Engineer: The target is a STY0301 family protein from Massilia: MRTICTRLVHSLASLAFSPLAAVAADNVTCPSEIQQSSLKLVDVPGQWTPHVARPIFLHGAGAAAGPPDSHGQLKPENSTYAEGKTSWKVTYNLEGDFPRGKWLECSYGTLNQLILSKRLPNTTSTCKVSYRKGEHAGQNNVDIACR

The starting design is a 73-residue minibinder: MKRKYTYEILSEGVARDEDGKVLWVIHVIMRDNDGDTALEYAVRDLGSPSPLFKYIPEKDFLEKYGGKLEVIQ

Predicted starting complex, target first:
Amino acid sequence: MRTICTRLVHSLASLAFSPLAAVAADNVTCPSEIQQSSLKLVDVPGQWTPHVARPIFLHGAGAAAGPPDSHGQLKPENSTYAEGKTSWKVTYNLEGDFPRGKWLECSYGTLNQLILSKRLPNTTSTCKVSYRKGEHAGQNNVDIACR
Amino acid sequence: MKRKYTYEILSEGVARDEDGKVLWVIHVIMRDNDGDTALEYAVRDLGSPSPLFKYIPEKDFLEKYGGKLEVIQ
């Protein structure tokens, strides 16, 4: 009786790998800031000396139906934000075919002054974006899980 | 279920509402997954820690805010 249970345990251990791998593949990370060294002003009028004074902190993230120059920001399916909350979640529906691809946008600065975007797999069906107030003014900690 | 996304930005500005909230207001053409379009206003409270815009059909926006916003920018 005990020897049969040992072999069944080994079979169950093999099935455990699939869930752990799936969880690791669902996470997407926005950089928490755009550093000063990553910012360069171009085409500055000749009499002016440019200087980037501060990094720009992560403010938000969302899904889009195309690259950033096409706009394409998706309307959220759901949000749990309410006045006074220090944490909330936003869900985006990405089911179906997107002719210009499925994209994640990370937005920096309180007026979305800078956007970093990346292509998501065409099979992506949902993204959940979790917010918590960050350390700096206008900054949020943003956790993204796409499936 | 129909997904909507921003297809075109018509105009944008910053305004103060009757309660003194400072709002970022964007007049947009939204497009859905069937290719249909609708005029909406994307509204965000700049005093909120949330980066999200609320998307309001044009008729509802004008009923709620028509003549009640003080344009700042």
């Amino acid at each position: 009786m005990r020897t049969i249970c040992t072999r069944l345990v080994h079979s169950l251990a093999s099935l455990a790998f699939s869930p752990l791998a799936a969880v690791a593949a669902d996470n997407v990370t926005c950089p928490s800031e755009i550093q000063q060294s990553s910012l360069k002003l171009v085409d500055v009028p000749g009499q002016w000396t440019p200087h980037v004074a501060r990094p720009i902190f992560l403010h938000g993230a969302g899904a889009a139906a195309g690259p950033p120059d096409s706009h394409g920001q998706l309307k959220p399916e759901n949000s749990t934000y309410a006045e006074g909350k220090t944490s909330w979640k936003v869900t985006y529906n990405l089911e179906g075919d997107f002719p210009r691809g499925k994209w994640l946008e990370c937005s920096y600065g309180t007026l979305n002054q800078l956007i970093l975007s990346k292509r998501l797999p065409n099979t992506t069906s949902t993204c959940k974006v979790s917010y918590r107030k960050g350390e700096h003014a206008g900054q949020n900690n943003v956790d993204i899980a796409c499936r | 279920m129909k997904r909507k996304y921003t297809y075109e930005i018509l105009s944008e500005g910053v305004a103060r509402d009757e309660d003194g909230k400072v709002l970022w207001v964007i007049h947009v053409i939204m497009r859905d997954n069937d290719g249909d379009t609708a005029l909406e206003y994307a509204v965000r409270d700049l005093g909120s820690p949330s980066p999200l815009f609320k998307y309001i059909p044009e008729k509802d926006f004008l009923e709620k805010y028509g003549g009640k916003l003080e344009v700042i920018q």

How does it sit?

Analyst: All structures and outcomes here come from model predictions, not experiments. The binder's N-terminus and first strand pair with the backbone of target G72, Q73 and K75. Its loop from S48 to L52 lies against target Y81, W88, V90 and Y131, while binder W24 and L46 cover target L111.

Engineer: What happens with binder replacements S48L, F53L and Y55K?

Analyst: The variant ranks far worse, with no reliable pose. S48 hydrogen-bonded to target Y81, F53 grazed target N112, and Y55 rested on target K75. Leucine lacks serine's hydroxyl, and lysine might repel K75, but their effects can't be separated.

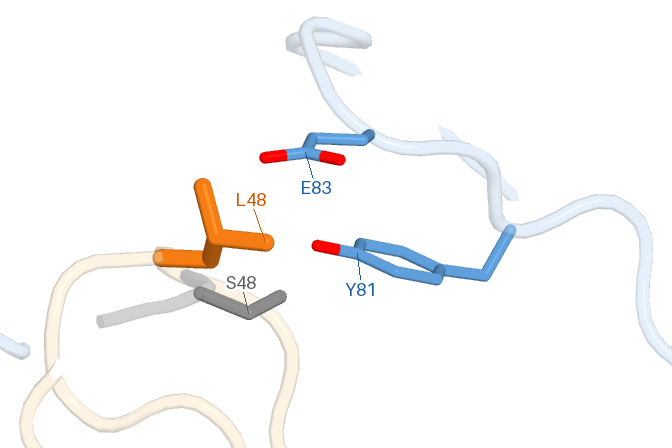
Binder S48L near target Y81 and E83, with the old side chain gray, the new one orange and target residues blue. These views use one predicted model apiece and draw its polar contacts as dashes; the text goes by what most predictions agree on, which may be fewer bonds.

Engineer: And K4R, near the N-terminus?

Analyst: It is predicted to be neutral and isn't kept. Arginine preserves the backbone hydrogen bond and packing with target K75, though its positive charge sits close to that lysine's.

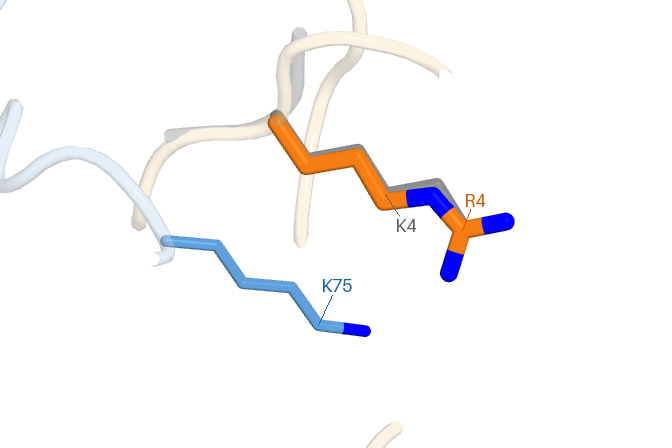
Binder K4R beside target K75.

Engineer: How about R3Y with P51L, both in loops?

Analyst: Predicted affinity is far lower, and the placement becomes uncertain. R3 lay against target N93, E95 and F98, hydrogen-bonding to E95's backbone. P51 nestled against target H59, G60 and Y131. Either replacement could disrupt a close fit.

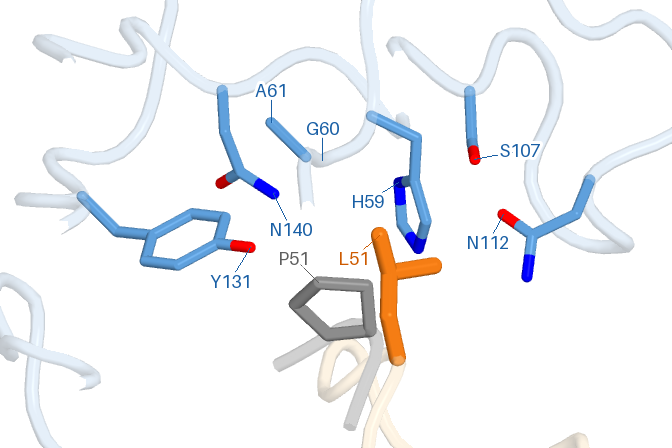
Binder P51L near target H59, G60 and Y131.

Engineer: What about K4N, P51Y and F53M?

Analyst: This variant is far inferior by the score and has no dependable pose. Asparagine shortens the side chain that lay along target K75, and methionine removes the ring near target N112. Tyrosine may crowd proline's niche, though nothing isolates that.

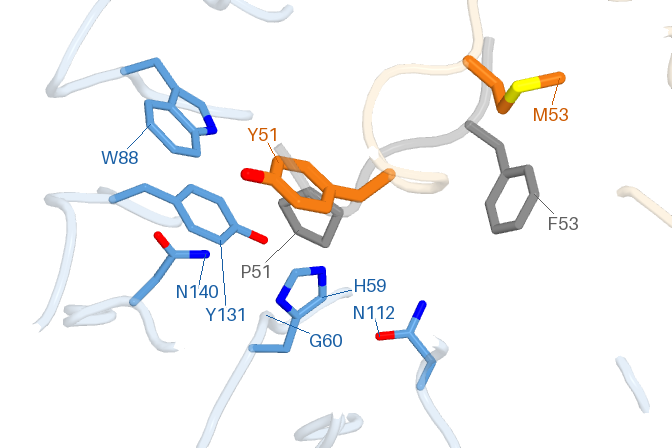
Binder P51Y and F53M near target H59, Y131 and N112.

Engineer: F53V on its own?

Analyst: It ranks worse. Phenylalanine only brushed target N112, and valine makes no lasting contact. So small a loss hardly explains the result; the ring may help shape the binder's loop.

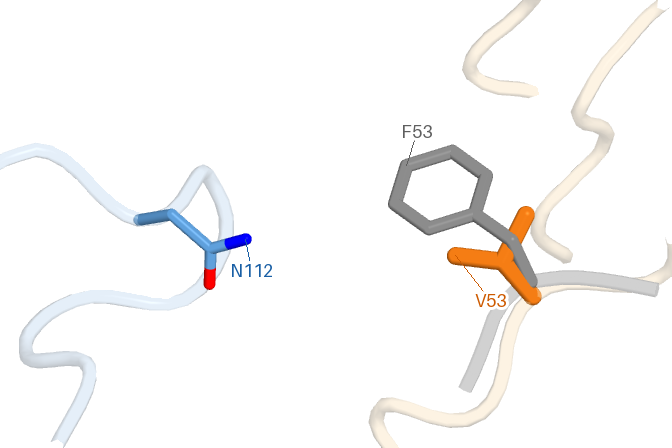
Binder F53V beside target N112.

Engineer: What does the charge reversal R3E do?

Analyst: It is predicted to be deleterious. Glutamate loses arginine's contacts with target N93, E95 and F98, and binder K4 stops packing on target K75. A new salt bridge from binder E40 to K75 doesn't compensate. A shorter, negative side chain probably suits the surroundings of acidic E95 poorly.

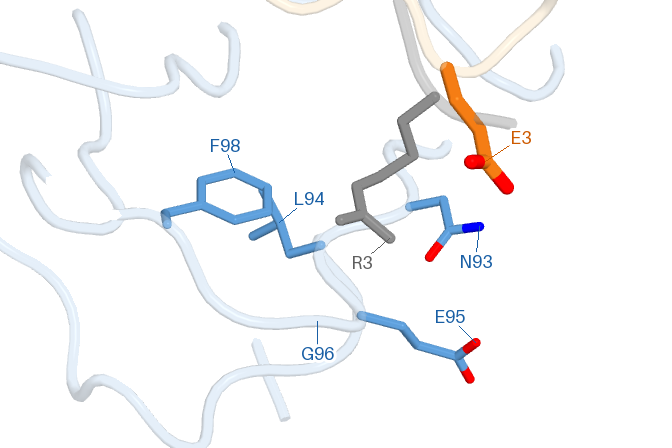
Binder R3E near target N93, E95 and F98.

Engineer: And Y5R, I9F and R44Q, all in strands?

Analyst: They rank far worse, leaving the binding mode unresolved. Y5 covered target A65, G72 and L74, I9 touched target H71, and R44 hydrogen-bonded to target H59 and the T110 backbone. Charge on a largely nonpolar patch or glutamine's shorter reach could be responsible.

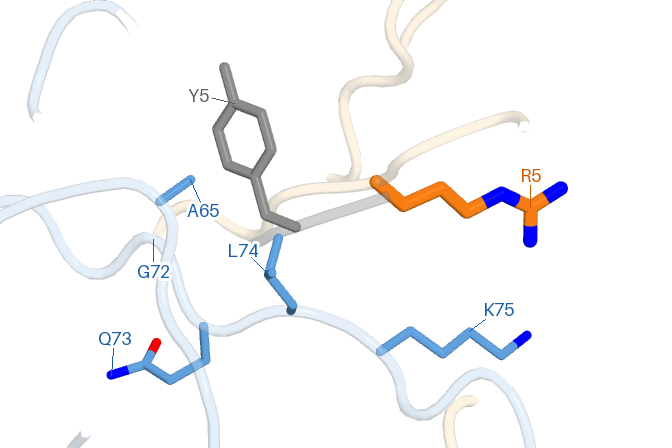
Binder Y5R near target A65, G72 and L74.

Engineer: How do T6N and W24F fare?

Analyst: Predicted affinity is higher, making this the best design so far. Asparagine gives up threonine's backbone bond to target G72, keeps the one to Q73, and adds a side-chain hydrogen bond to Q73. Phenylalanine stays on target L111 but leaves N112. The extra bond or the smaller nonpolar ring might explain the gain.

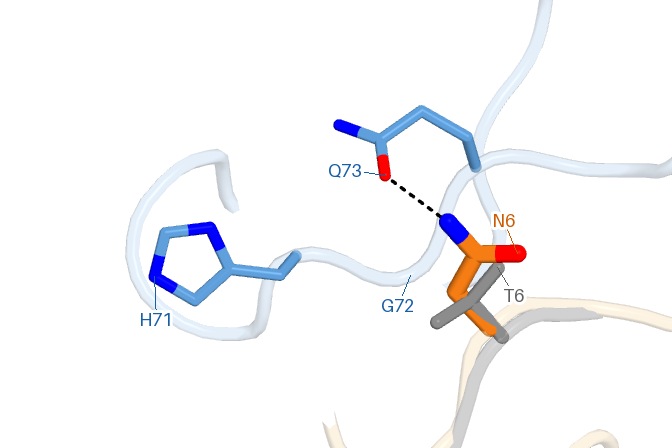
Binder T6N beside target H71, G72 and Q73.

Engineer: On that design, R44Q with P51L?

Analyst: The pair is predicted to be strongly deleterious, with no credible pose. Both original residues contacted target H59, so losing arginine's reach and proline's rigid ring may unsettle the same patch. Neither is tested alone.

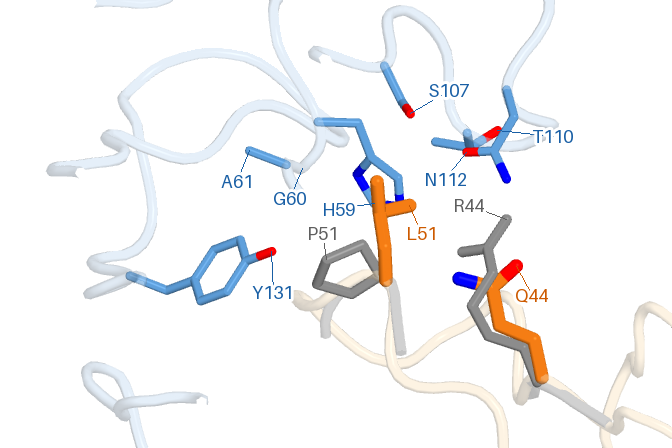
Binder P51L and R44Q near target H59, T110 and Y131, with the variant laid onto the earlier design's pose.

Engineer: What of R3S, S48Y and Y55W?

Analyst: The variant ranks far worse and can't be placed with confidence. Serine is probably too short for arginine's contacts with target N93, E95 and F98. The other replacements add bulk where S48 bonded to target Y81 and Y55 met target K75, so the cause is unclear.

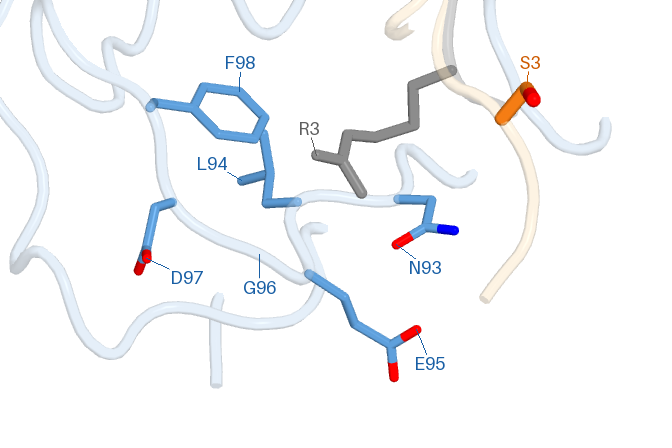
Binder R3S near target N93, E95 and F98.

Engineer: Y5L alone, in the first strand?

Analyst: By the score, it is far inferior. Tyrosine spanned target A65, G72 and L74; leucine reaches only A65. Binder K4 also loses its backbone bond to target K75, and binder I9 leaves target H71, although binder E40 gains a salt bridge with K75. The broad ring seems to seat the strand in a way hydrophobicity alone can't.

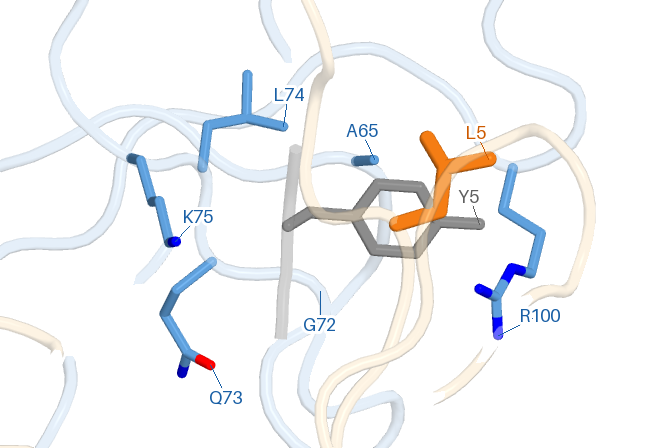
Binder Y5L near target A65, G72 and L74.

Engineer: And N6T with L52K?

Analyst: Predicted affinity is far lower, and no convincing pose emerges. N6 bonded to target Q73, and L52 packed against target P76 and V90. Threonine was tolerated in the starting design, so I suspect the charged lysine on that nonpolar surface.

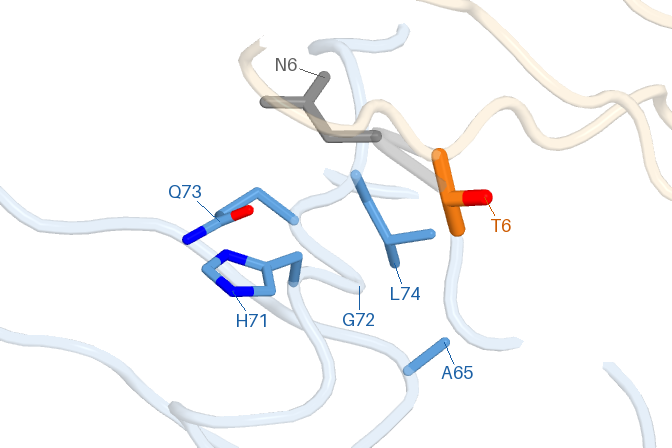
Binder N6T near target G72, Q73 and L74.

Engineer: What about L52I in the loop?

Analyst: It ranks better and becomes the best design so far. Isoleucine keeps the packing on target V90 but drops P76 in this model, so added contact isn't the explanation. Its branch near the backbone may steady the loop while keeping it nonpolar.

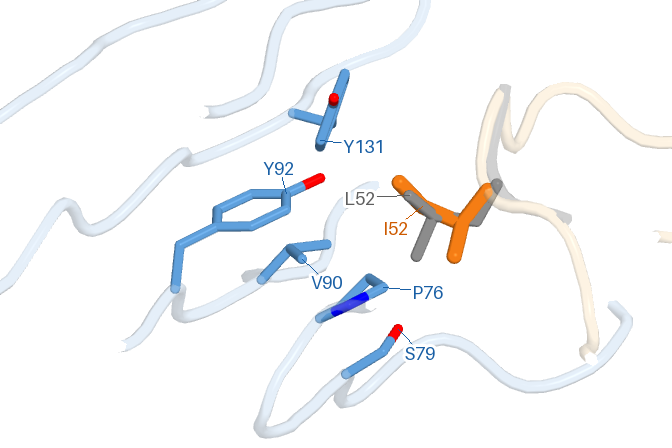
Binder L52I near target P76 and V90.

Engineer: Then N6T and I52L together?

Analyst: They are inferior by the score. Threonine trades the side-chain bond to target Q73 for a backbone bond to G72, while leucine still touches target V90. Undoing the favorable isoleucine replacement may be enough to explain this.

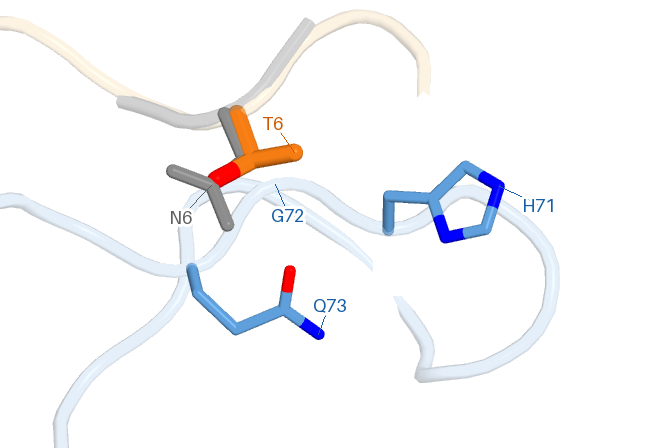
Binder N6T beside target H71, G72 and Q73.

Engineer: How about R3L and F53I?

Analyst: They rank far worse, without a trustworthy pose. Leucine can't supply arginine's side-chain hydrogen bonding around target E95 or match its reach across L74, N93 and F98. Isoleucine removes the ring near target N112. Both positions already suffered from single replacements, so both may contribute.

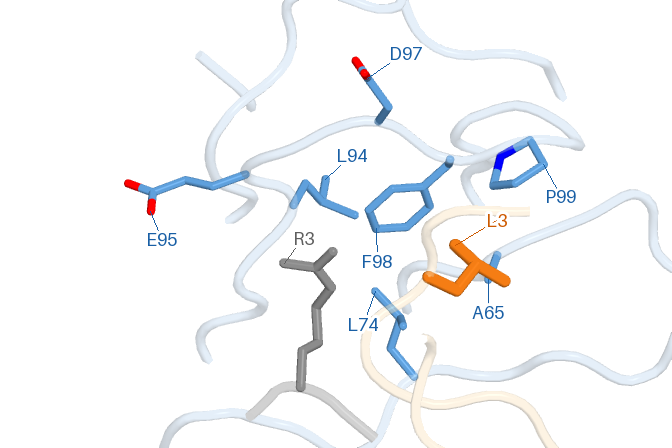
Binder R3L near target L74, E95 and F98, with the variant laid onto the earlier design's pose.

Engineer: And K4R, N6T and Y55F?

Analyst: The combination is predicted to be beneficial and is now the best design so far. The N-terminal segment shifts by about one residue. R4 takes over from R3, packing on target L74, N93 and F98 and bonding to E95's backbone. Binder Y5 inherits K4's backbone bond to target K75, and binder K2 forms a salt bridge with target E77.

T6 touches target G72 without asparagine's bonds to Q73, and F55 packs on K75 as tyrosine did. The new alignment may explain the gain, but no single replacement earns the credit; K4R alone was neutral earlier.

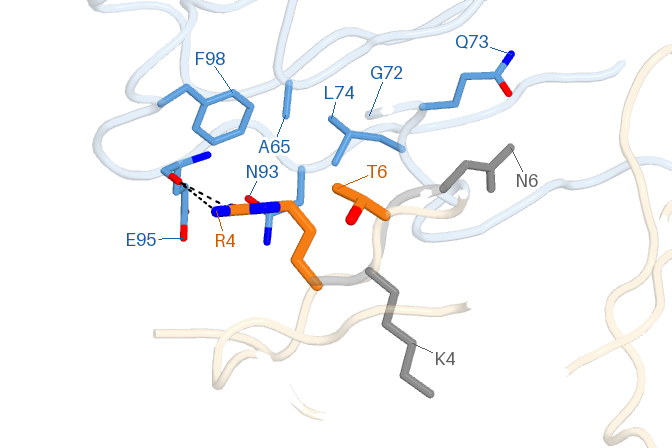
Binder K4R and N6T near target G72, L74, N93, E95 and F98.

Engineer: What do I29L, in the second strand, and G47D, in a loop, do?

Analyst: The variant ranks about the same and isn't kept. Neither position makes steady target contact before or after, which probably explains the tolerance. Nearby contacts shift modestly, with binder I52 exchanging target P76 for S79.

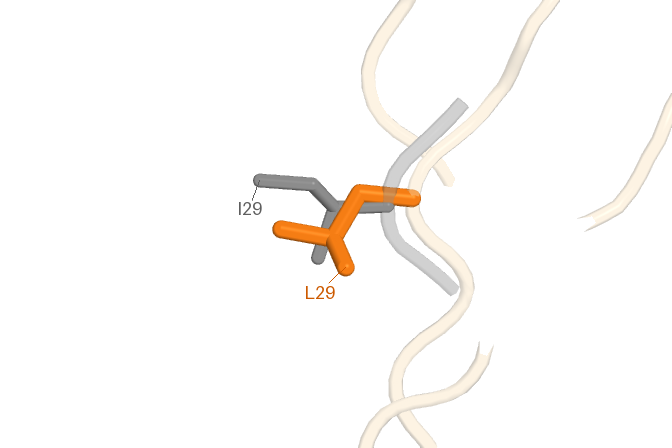
Binder I29L, with no target residue close enough to be drawn.

Engineer: Which design is best overall?

Analyst: The one carrying K4R, W24F, L52I and Y55F, with position 6 back to threonine. It ranks far better than the start, and its predicted interface is confident: MKRRYTYEILSEGVARDEDGKVLFVIHVIMRDNDGDTALEYAVRDLGSPSPIFKFIPEKDFLEKYGGKLEVIQ

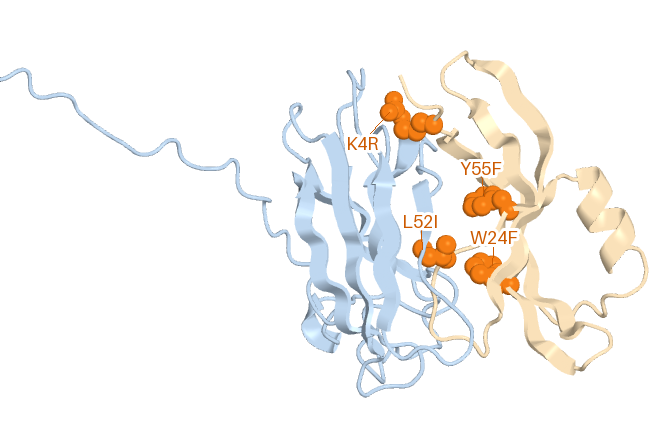
The final complex, with the target pale blue, the binder pale orange and side chains that differ from the start as orange spheres.

Engineer: So what does this target want from a binder?

Analyst: The predictions favor a strand pairing with target Q73 and K75, finally through binder Y7 and Y5, and an arginine reaching target N93, E95 and F98, from position 4 in the final alignment. They favor isoleucine over leucine at 52 against target V90 and accommodate phenylalanine at 24 on target L111 and at 55 on K75.

Binder R44, S48 and P51 hold their contacts with target H59, Y81 and Y131 from start to finish. They are worth preserving, although they were only replaced in combinations. The predictions argue against giving up the rings at 5 and 53, putting an acidic residue near target E95 and, less certainly, placing a charge against V90.